A glutamate stands beside a phenylalanine on one helix of this target, placing a negative charge at the edge of a hydrophobic surface. The target is an unannotated protein from Verrucomicrobiota, possibly a single domain of it, and its partner is a helical minibinder of 94 residues. All structures and binding effects described here are predicted by computation, and none has been measured.

Target sequence: MKPNKLYEIAPPGRILREEFLEDSGITQTALAKALGLTQPRVNELLQGRRRLTADDALRLGRFFGTDAQFWMNLQSAYDLLTAERIIGKKIEREVMPMAS

Starting binder: PEEFLERAFESGDKEKIFEGAREYVERQSPEVIRKAREKLGISPEKINRLIFIGVQAEIFLYFVANPGGEGIREKVYEVVERVLEKFRRWLDSR

This is the structural model for those sequences.
């Protein structure tokens, strides 16, 4: 299934980079220090190579003043959209609904 | 004011529902936009984008949990109102 043209579920790391960092002047190094995370971990989050965990969401929520649920919703939506595209048909073949 | 969104619900078209939700956010956000501009200097476009990013994710997750879209009308209104209130509280805490 292709992405919907009228909306896009972006990876949380892209949202963090584009909406929170690019206009703020906060560097990746400063963000890592503020969050208590390593620079490699922050880099991987921003590049979309690392999944945003609940730990990350709580730290981001405290630092930016957003709640952690915002970040977890983004990650959940992205995970489900991308997993459906990649393995959805495989799952349909391999797993049968229990009640029917 | 909700005319565009109500037509989207009647159509059952998910794309139109997301589009209608975005337009509804933009109509309901003027107070939040004013506060964001006054307190943080954030542009109206950016604040609307941030609000809708959160709203879109929740509506999408609702469709995942409810593939037939039952209850979507009430859910969309609830999500938009709640996300706006969260942003308002966030701005007030600054």
């Amino acid at each position: 299934m292709k992405p919907n043209k009228l909306y896009e579920i972006a990876p949380p790391g892209r949202i963090l980079r584009e909406e929170f960092l690019e206009d703020s002047g906060i560097t990746q190094t400063a963000l890592a220090k503020a969050l208590g995370l390593t620079q490699p971990r922050v880099n991987e989050l921003l590049q979309g190579r690392r999944r945003l965990t609940a730990d990350d969401a709580l730290r981001l929520g405290r630092f930016f003043g957003t709640d952690a649920q915002f970040w977890m919703n983004l990650q959940s939506a992205y995970d489900l959209l991308t997993a459906e595209r990649i393995i959805g048909k495989k799952i349909e073949r391999e797993v049968m609904p229990m009640a029917s | 004011p909700e005319e565009f969104l109500e037509r989207a619900f009647e159509s059952g078209d998910k794309e139109k529902i997301f589009e209608g939700a975005r337009e509804y956010v933009e109509r309901q956000s003027p107070e939040v936009i004013r506060k964001a501009r006054e307190k943080l200097g954030i542009s109206p476009e950016k604040i609307n984008r941030l609000i809708f990013i959160g709203v879109q994710a929740e509506i999408f997750l609702y469709f995942v949990a409810n593939p037939g879209g039952e209850g979507i009308r009430e859910k969309v209104y609830e999500v938009v109102e709640r996300v706006l209130e969260k942003f308002r509280r966030w701005l007030d805490s600054r």

The binder's third helix runs from the target's Glu19 and Asp23, past Phe70 and Leu74, to Leu80, while its fourth helix meets the loop around Gly65. Edits always belong to the binder, and numbered three-letter names belong to the target unless marked otherwise.

The first variant makes L50I, Q56K and V64F along the third helix, where the old residues touch Glu19 and Phe20, Tyr7, and Leu80 respectively. Computed against the starting design, it is positive for binding and becomes the running best. The isoleucine and phenylalanine keep their predecessors' partners, while the lysine hydrogen-bonds to the backbone of Leu6 and Glu8. Better packing or a hold on that loop could explain the gain, but no edit is isolated.

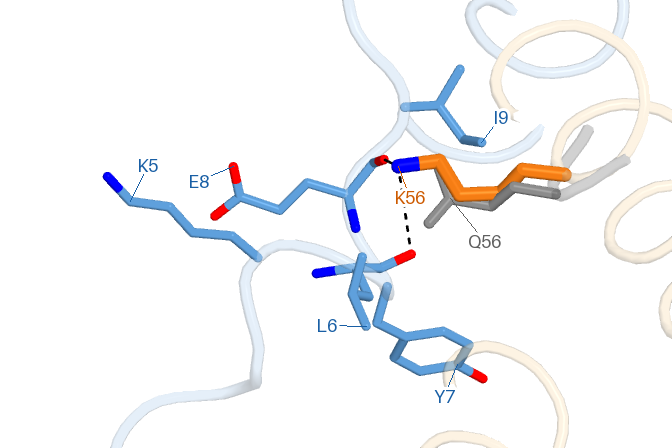
Q56K beside target residues Lys5 to Ile9, with the old side chain gray, the new one orange and the target's residues blue. Throughout, dashed lines are the polar contacts of just the one model drawn; the discussion ignores those that don't recur across predictions.

Q28E and N48E alter positions with no steady target contact, and G54F replaces a third-helix glycine that grazes Phe70. The change seems to do nothing for predicted binding and is set aside. The new ring lies against Phe20, Phe70 and Leu74, but binder Ile53 loses Phe70. One contact may simply replace another, or the added acids may offset a gain.

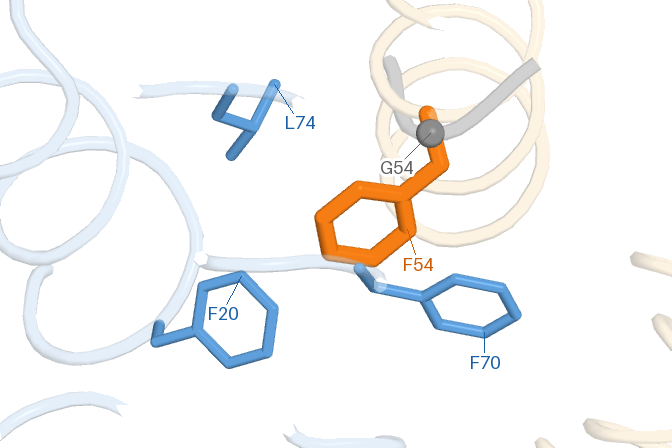
G54F with the target's Phe20, Phe70 and Leu74.

K56V, A57G and K86R replace the loop-binding lysine, an alanine against Asn73 and Leu74, and a fourth-helix lysine paired with Asp67. When they are introduced, the modelled complex is weaker. Arginine preserves the salt bridge, but valine and glycine hardly reach the target. Lost packing is a plausible cause, and glycine may also loosen the helix.

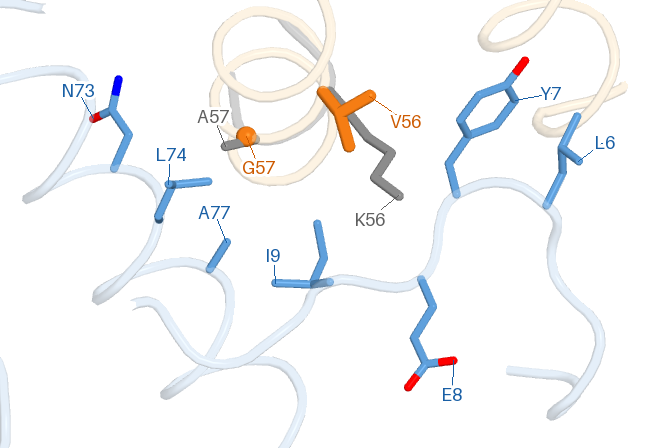
K56V and A57G with the target's Leu6 to Ile9, Asn73, Leu74 and Ala77.

K14R and E15K alter second-helix residues touching Tyr7 and Asn4, while F60Y changes a ring on Ile9, Ala77 and Leu81, and F64A removes the ring on Leu80. Introducing them leaves predicted affinity about where it was. The tyrosine hydrogen-bonds to Glu84 and the backbone of Leu81, perhaps compensating for an alanine that only brushes Leu80.

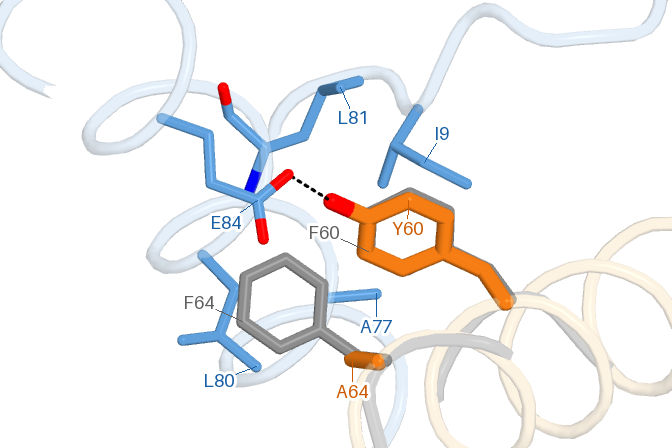
F60Y and F64A with the target's Ile9, Ala77, Leu80, Leu81 and Glu84.

G12K, in a loop without steady target contact, comes with F18L, at a ring touching Tyr7, and K56A, at the lysine bonded to Leu6 and Glu8. Computed against the running best, the variant is flat for binding. Leucine still reaches Tyr7, whereas alanine makes no lasting contact, which suggests that the lysine's hydrogen bonds are dispensable.

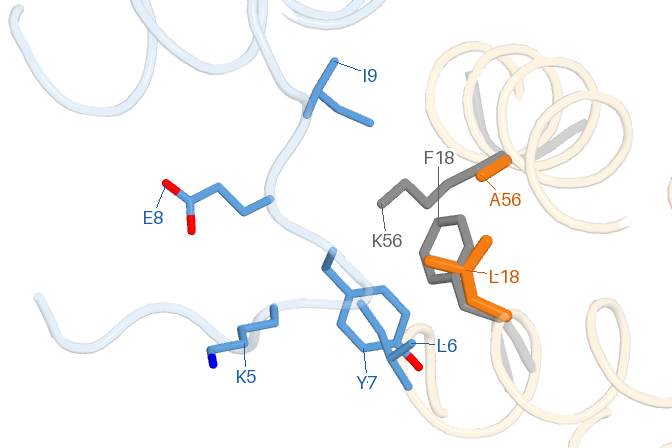
K56A and F18L beside target residues Lys5 to Ile9.

E19R and R22Q change second-helix residues near Leu6. With them, K46Y replaces a lysine paired with Glu19 and Asp23, and I53L an isoleucine on Ile15, Glu19, Phe70 and Leu74. The combination seems to hurt predicted binding. Tyrosine keeps a backbone hydrogen bond but cannot form the salt bridges, and leucine loses Glu19 and Leu74. Either loss could be responsible.

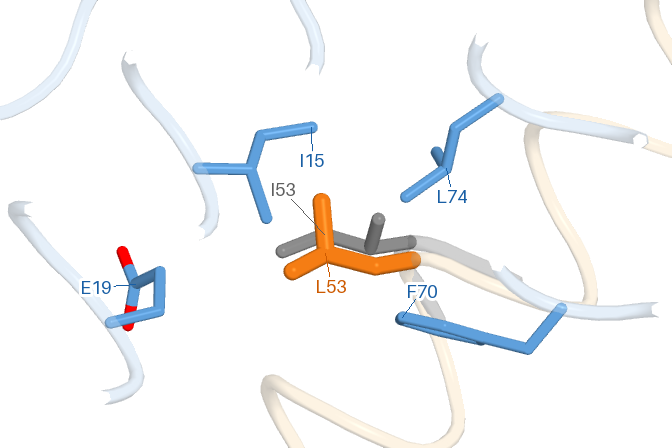
I53L with the target's Ile15, Glu19, Phe70 and Leu74.

L61F enlarges a leucine lying on Asn73, Ser76 and Ala77, F64A removes the ring on Leu80, and F87Y alters a fourth-helix residue with no steady partner. With these edits in place, the predicted complex is far weaker. The new phenylalanine extends to Leu80, the tyrosine meets Thr66, and binder Ala57 loses Leu74. Since F64A was tolerated in other company, a bulky ring at 61 may be propping the helices apart.

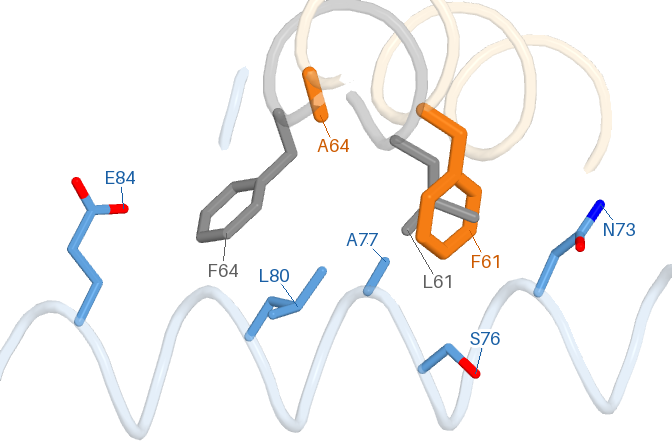
L61F and F64A with the target's Asn73, Ser76, Ala77 and Leu80.

K56A again removes the loop-binding lysine, now with E58D, at a glutamate just reaching Asn73, and W90Y, at a tryptophan on the target's Phe64 and Gly65. Introducing the three keeps computed affinity about the same. Aspartate hydrogen-bonds to Asn73, and tyrosine retains the packing while bonding to the backbone of Phe63. Such bonds may earn little because water competes for them.

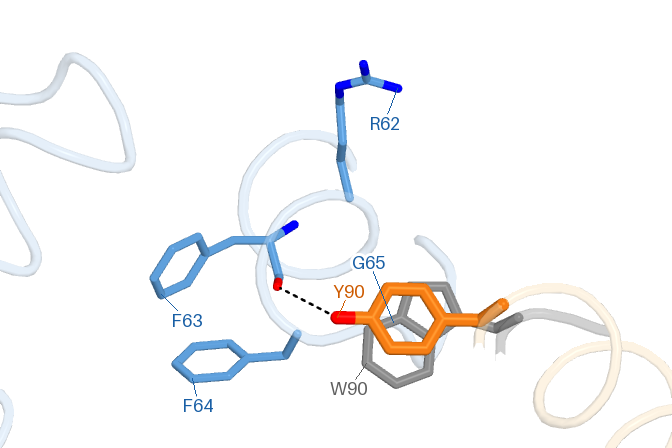
W90Y beside target residues Arg62 to Gly65.

F18Y alters the ring on Tyr7, K46N the lysine paired with Glu19 and Asp23, and I50E the isoleucine on Glu19 and Phe20. Compared with the running best, the computed result is strongly negative for binding. No reliable pose emerges, so the new contacts are unknown. Removing a positive charge and adding a negative one beside the target's acids probably creates repulsion.

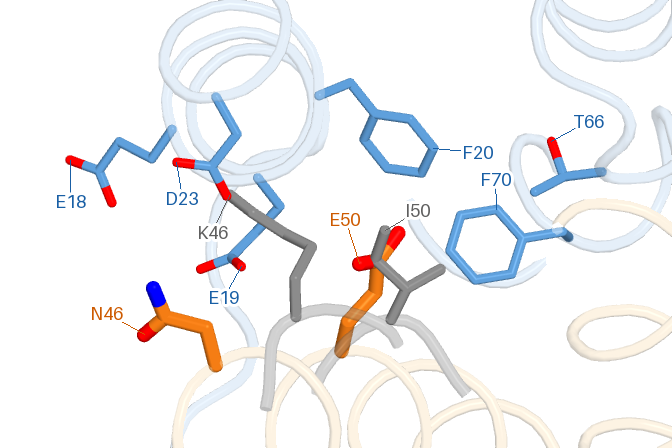
I50E and K46N with the target's Glu18, Glu19, Phe20 and Asp23.

E19V, I50F, K56R and A57N replace, in turn, residues touching Leu6, Glu19 and Phe20, the loop around Glu8, and Asn73 and Leu74. The change seems to hurt predicted binding badly. Valine leaves Leu6, phenylalanine trades Glu19 for Thr66, arginine keeps only part of the hold on the loop, and asparagine merely skims its neighbors. Larger side chains at 50 and 57 may keep the third helix from seating.

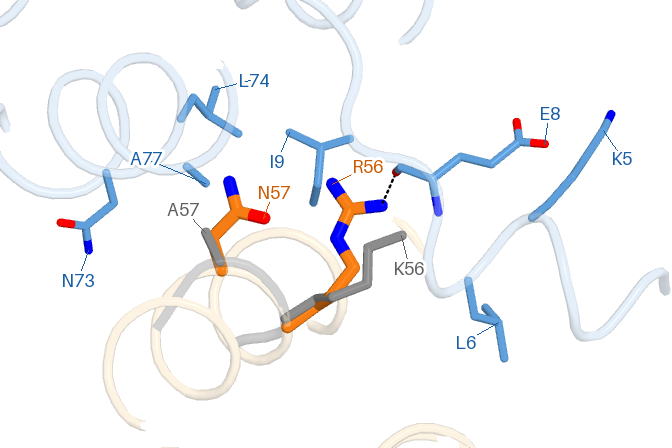
K56R and A57N with the target's Leu6, Glu8, Ile9, Asn73, Leu74 and Ala77.

F18H and R22M alter residues on Tyr7 and near Leu6, while L61I reshapes the leucine on Asn73, Ser76 and Ala77, and F64L the residue on Leu80. When these are introduced, the modelled complex is weaker. Histidine shifts to Leu6 and leucine keeps Leu80, but isoleucine misses Ser76 and binder Ala57 again loses Leu74. This hints that shape matters at 61, though the other edits may contribute.

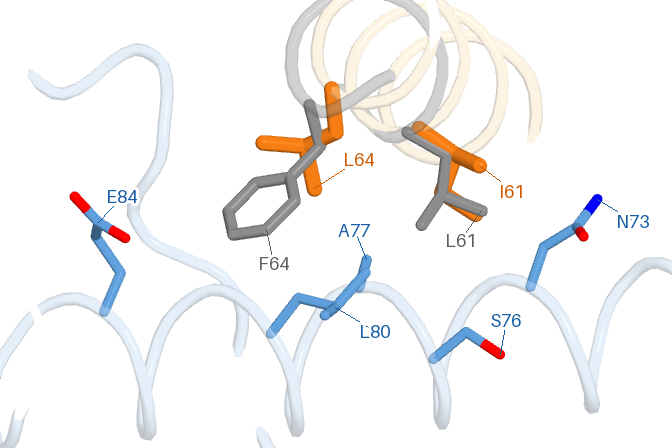
L61I and F64L with the target's Asn73, Ser76, Ala77 and Leu80.

R49D and K86Y replace the salt-bridge partners of Glu19 and Asp67, and F64Y adds a hydroxyl to the ring on Leu80. Introducing them lowers the binder's predicted affinity. Both tyrosines make packing contacts, but the salt bridges from 49 and 86 are gone and the aspartate sits close to Glu19. Poorer charge matching is the likely cost.

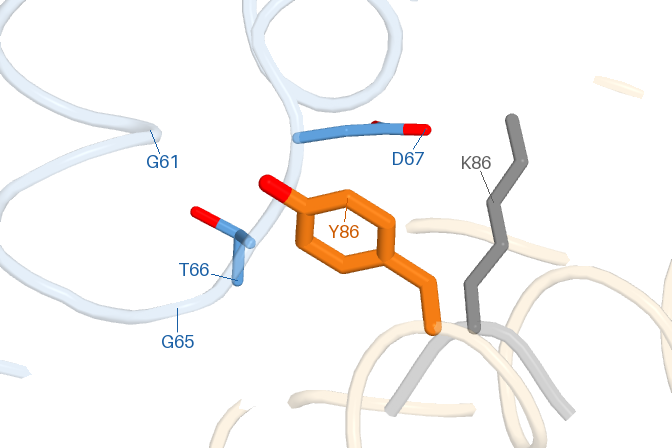
K86Y with the target's Gly65, Thr66 and Asp67.

The running best, still the first variant, next receives F18L at the ring on Tyr7, G54F at the glycine near Phe70, and F60W at the ring on Ile9, Ala77 and Leu81. The computed comparison is positive for binding, and all three edits are carried forward. Leucine moves to Leu6, phenylalanine covers Phe20, Phe70 and Leu74, and tryptophan lies against Tyr7 and Leu81 while hydrogen-bonding to the backbone of Leu6. F18L and G54F have each appeared in neutral variants, so the gain may come from the tryptophan or from the combination.

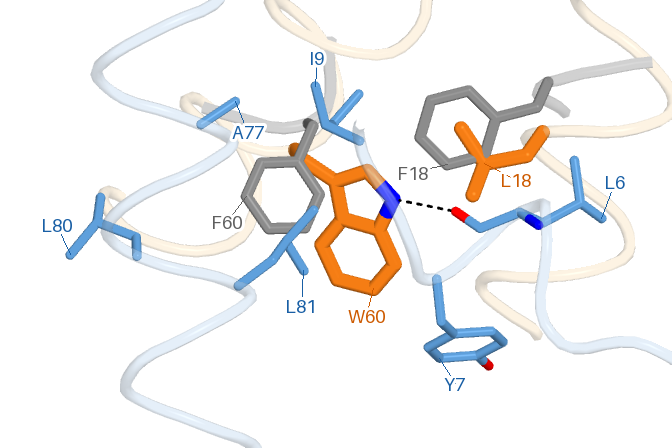
F60W and F18L with the target's Leu6, Tyr7, Ile9, Ala77 and Leu81.

E19L replaces a glutamate on Leu6, I51V a residue without steady contact, K86R the lysine on Asp67 and Phe70, and W90T the tryptophan on Gly65 and Thr66. The change seems to help predicted binding, giving a new running best. Leucine offers Leu6 a hydrophobic partner, arginine rests on Asp67 and Phe70 without the salt bridge, and threonine hydrogen-bonds to the backbone of Gly65. Binder Phe54 now also reaches Trp71, so the edits together may allow closer seating.

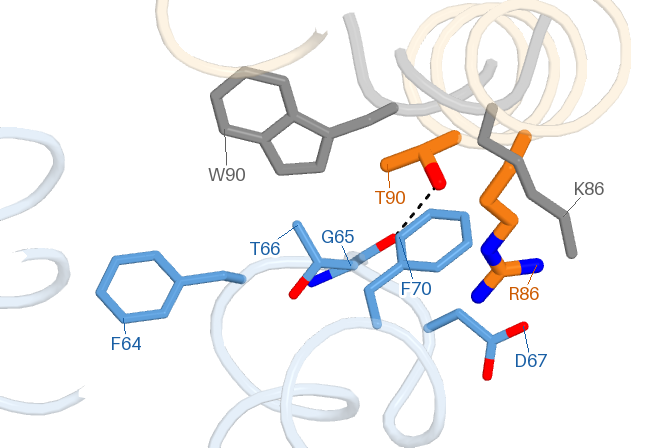
K86R and W90T with the target's Phe64 to Asp67 and Phe70.

I53R replaces the isoleucine on Ile15, Glu19 and Leu74, W60V the tryptophan on Leu6, Tyr7 and Leu81, and V83I a fourth-helix valine on Phe70. When they are introduced, the predicted complex is about as tight as before, and they are not kept. Arginine gives up Leu74 but pairs with Glu18 and Glu19, valine loses the hydrogen bond but adds Ile9 and Ala77, and isoleucine stays on Phe70. Gains and losses plausibly cancel.

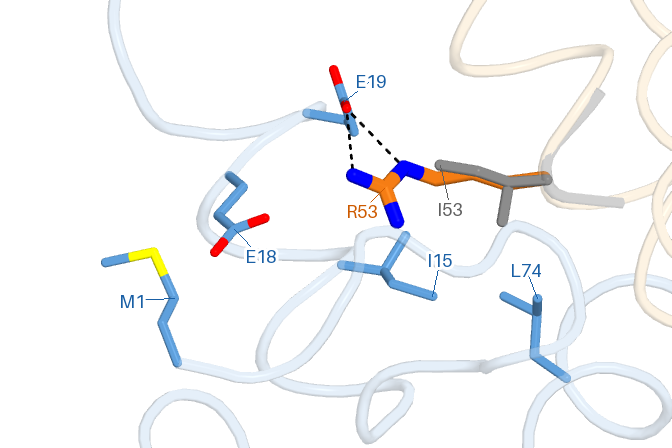
I53R with the target's Ile15, Glu18, Glu19 and Leu74.

E15D shortens a glutamate on Tyr7, I50K replaces the isoleucine on Glu19 and Phe20, and I53F the one on Ile15, Glu19 and Leu74. Introducing these edits sharply lowers predicted affinity. The binder cannot be placed with confidence, so contacts offer no explanation. A buried charge at 50 or crowding at 53 is a reasonable guess.

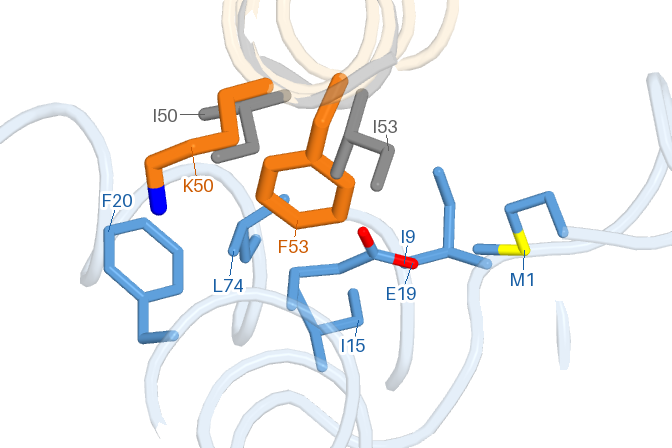
I53F and I50K laid onto the earlier design's pose, with the target's Ile15, Glu19, Phe20 and Leu74.

L19M changes the leucine on Leu6, E58L a glutamate now hydrogen-bonded to Asn73, V83W the valine on Phe70, and T90N the threonine bonded to Gly65. Computed against the running best, the set is strongly negative for binding. Each new residue keeps its partner, but the bond to Asn73 disappears, binder Lys46 trades Asp23 for Glu22, and binder Ile53 loses Leu74. The tryptophan's bulk may be shifting the whole interface.

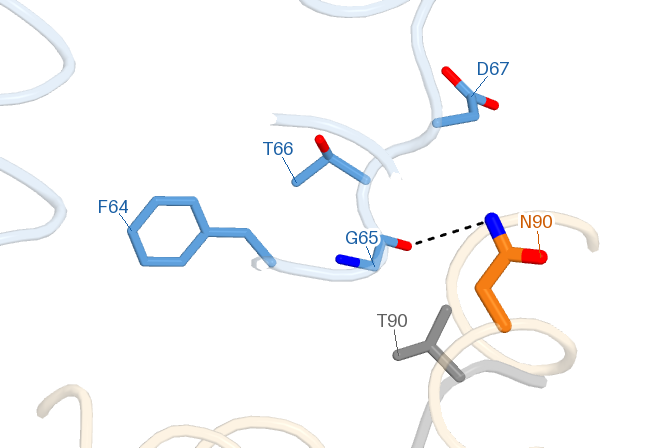
T90N beside target residues Phe64 to Asp67.

L18Q alters a leucine on Leu6, K46R the lysine on Glu19 and Asp23, A57V the alanine on Asn73 and Leu74, and L61V the leucine on Asn73, Ser76 and Ala77. The change seems to do great harm to predicted binding. Arginine keeps the salt bridges, but glutamine scarcely meets Leu6, and the valine at 61 loses the target while that at 57 adds Ala77. Nearby packing on Trp71 and Leu74 also thins, as if extra bulk at 57 lifts the helix.

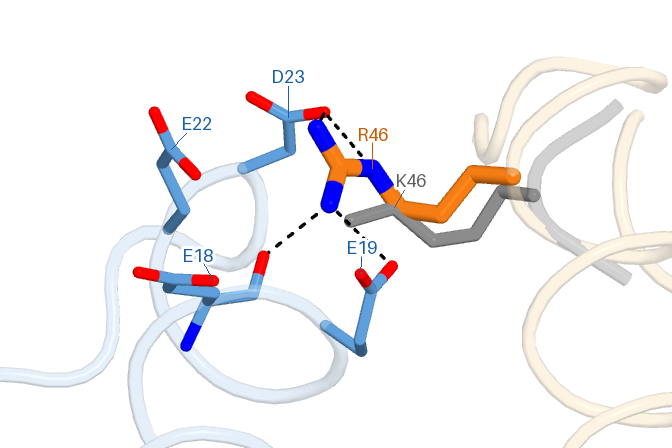
K46R with the target's Glu18, Glu19, Glu22 and Asp23.

K46R is tried again at the same acidic patch, with F64K at the ring on Leu80, Leu81 and Glu84, and R82Y at an arginine grazing Phe70. With these introduced, the modelled complex is far weaker. The new arginine keeps the salt bridges but not the backbone bond to Glu19, tyrosine engages Asp67 and Phe70, and lysine exchanges the ring's packing for a salt bridge to Glu84. That exchange may be a poor one, although K46R, present in both of these large losses, could share the blame.

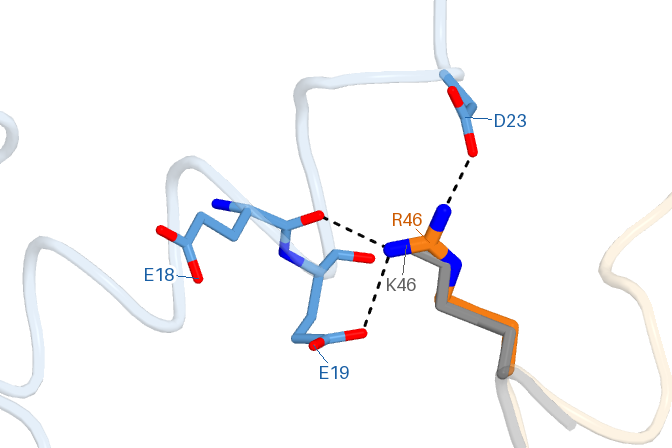
K46R with the target's Glu18, Glu19 and Asp23.

The best design overall is the fourteenth variant, predicted to bind far better than the start and with a confidently modelled interface. It carries F18L, E19L, L50I, I51V, G54F, Q56K, F60W, V64F, K86R and W90T.

Final binder: PEEFLERAFESGDKEKILLGAREYVERQSPEVIRKAREKLGISPEKINRIVFIFVKAEIWLYFFANPGGEGIREKVYEVVERVLERFRRTLDSR

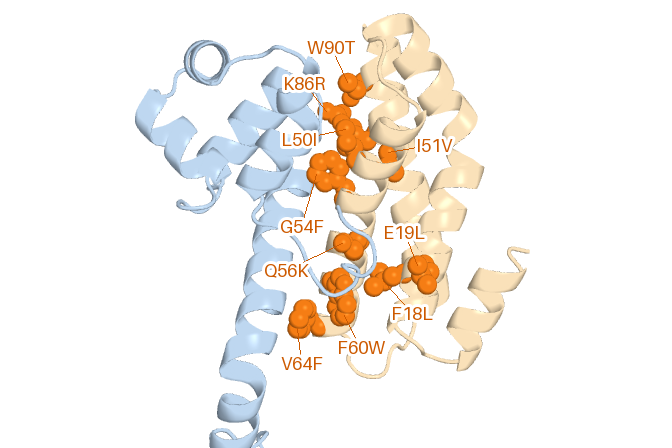
The whole final complex, with the target pale blue, the binder pale orange and side chains that differ from the start as orange spheres.

The predictions favor a binder whose third helix carries the interface, with positive charge at one end and fitted hydrophobic side chains along its length, though grouped edits leave each preference an inference. Lysine at binder position 46 and arginine at 49 suit the target's Glu19 and Asp23. Isoleucines at 50 and 53 and phenylalanine at 54 cover the patch around Phe20, Phe70 and Leu74. Alanine at 57 and leucine at 61 fit closely against the target helix bearing Asn73, which glutamate at 58 hydrogen-bonds.

Toward the edges, the favored design has aromatic rings at 60 and 64 near Leu81, leucines at 18 and 19 on Leu6, a modest aliphatic residue at 83 on Phe70, and arginine at 86 and threonine at 90 along the Gly65 loop. Positions 56, 60 and 90 tolerate some variety. The predictions disfavor variants that replace the lysine at 46, put an acid at 49, bring charge or a ring to 50, depart from alanine at 57 or leucine at 61, or place charge at 64 or great bulk at 83.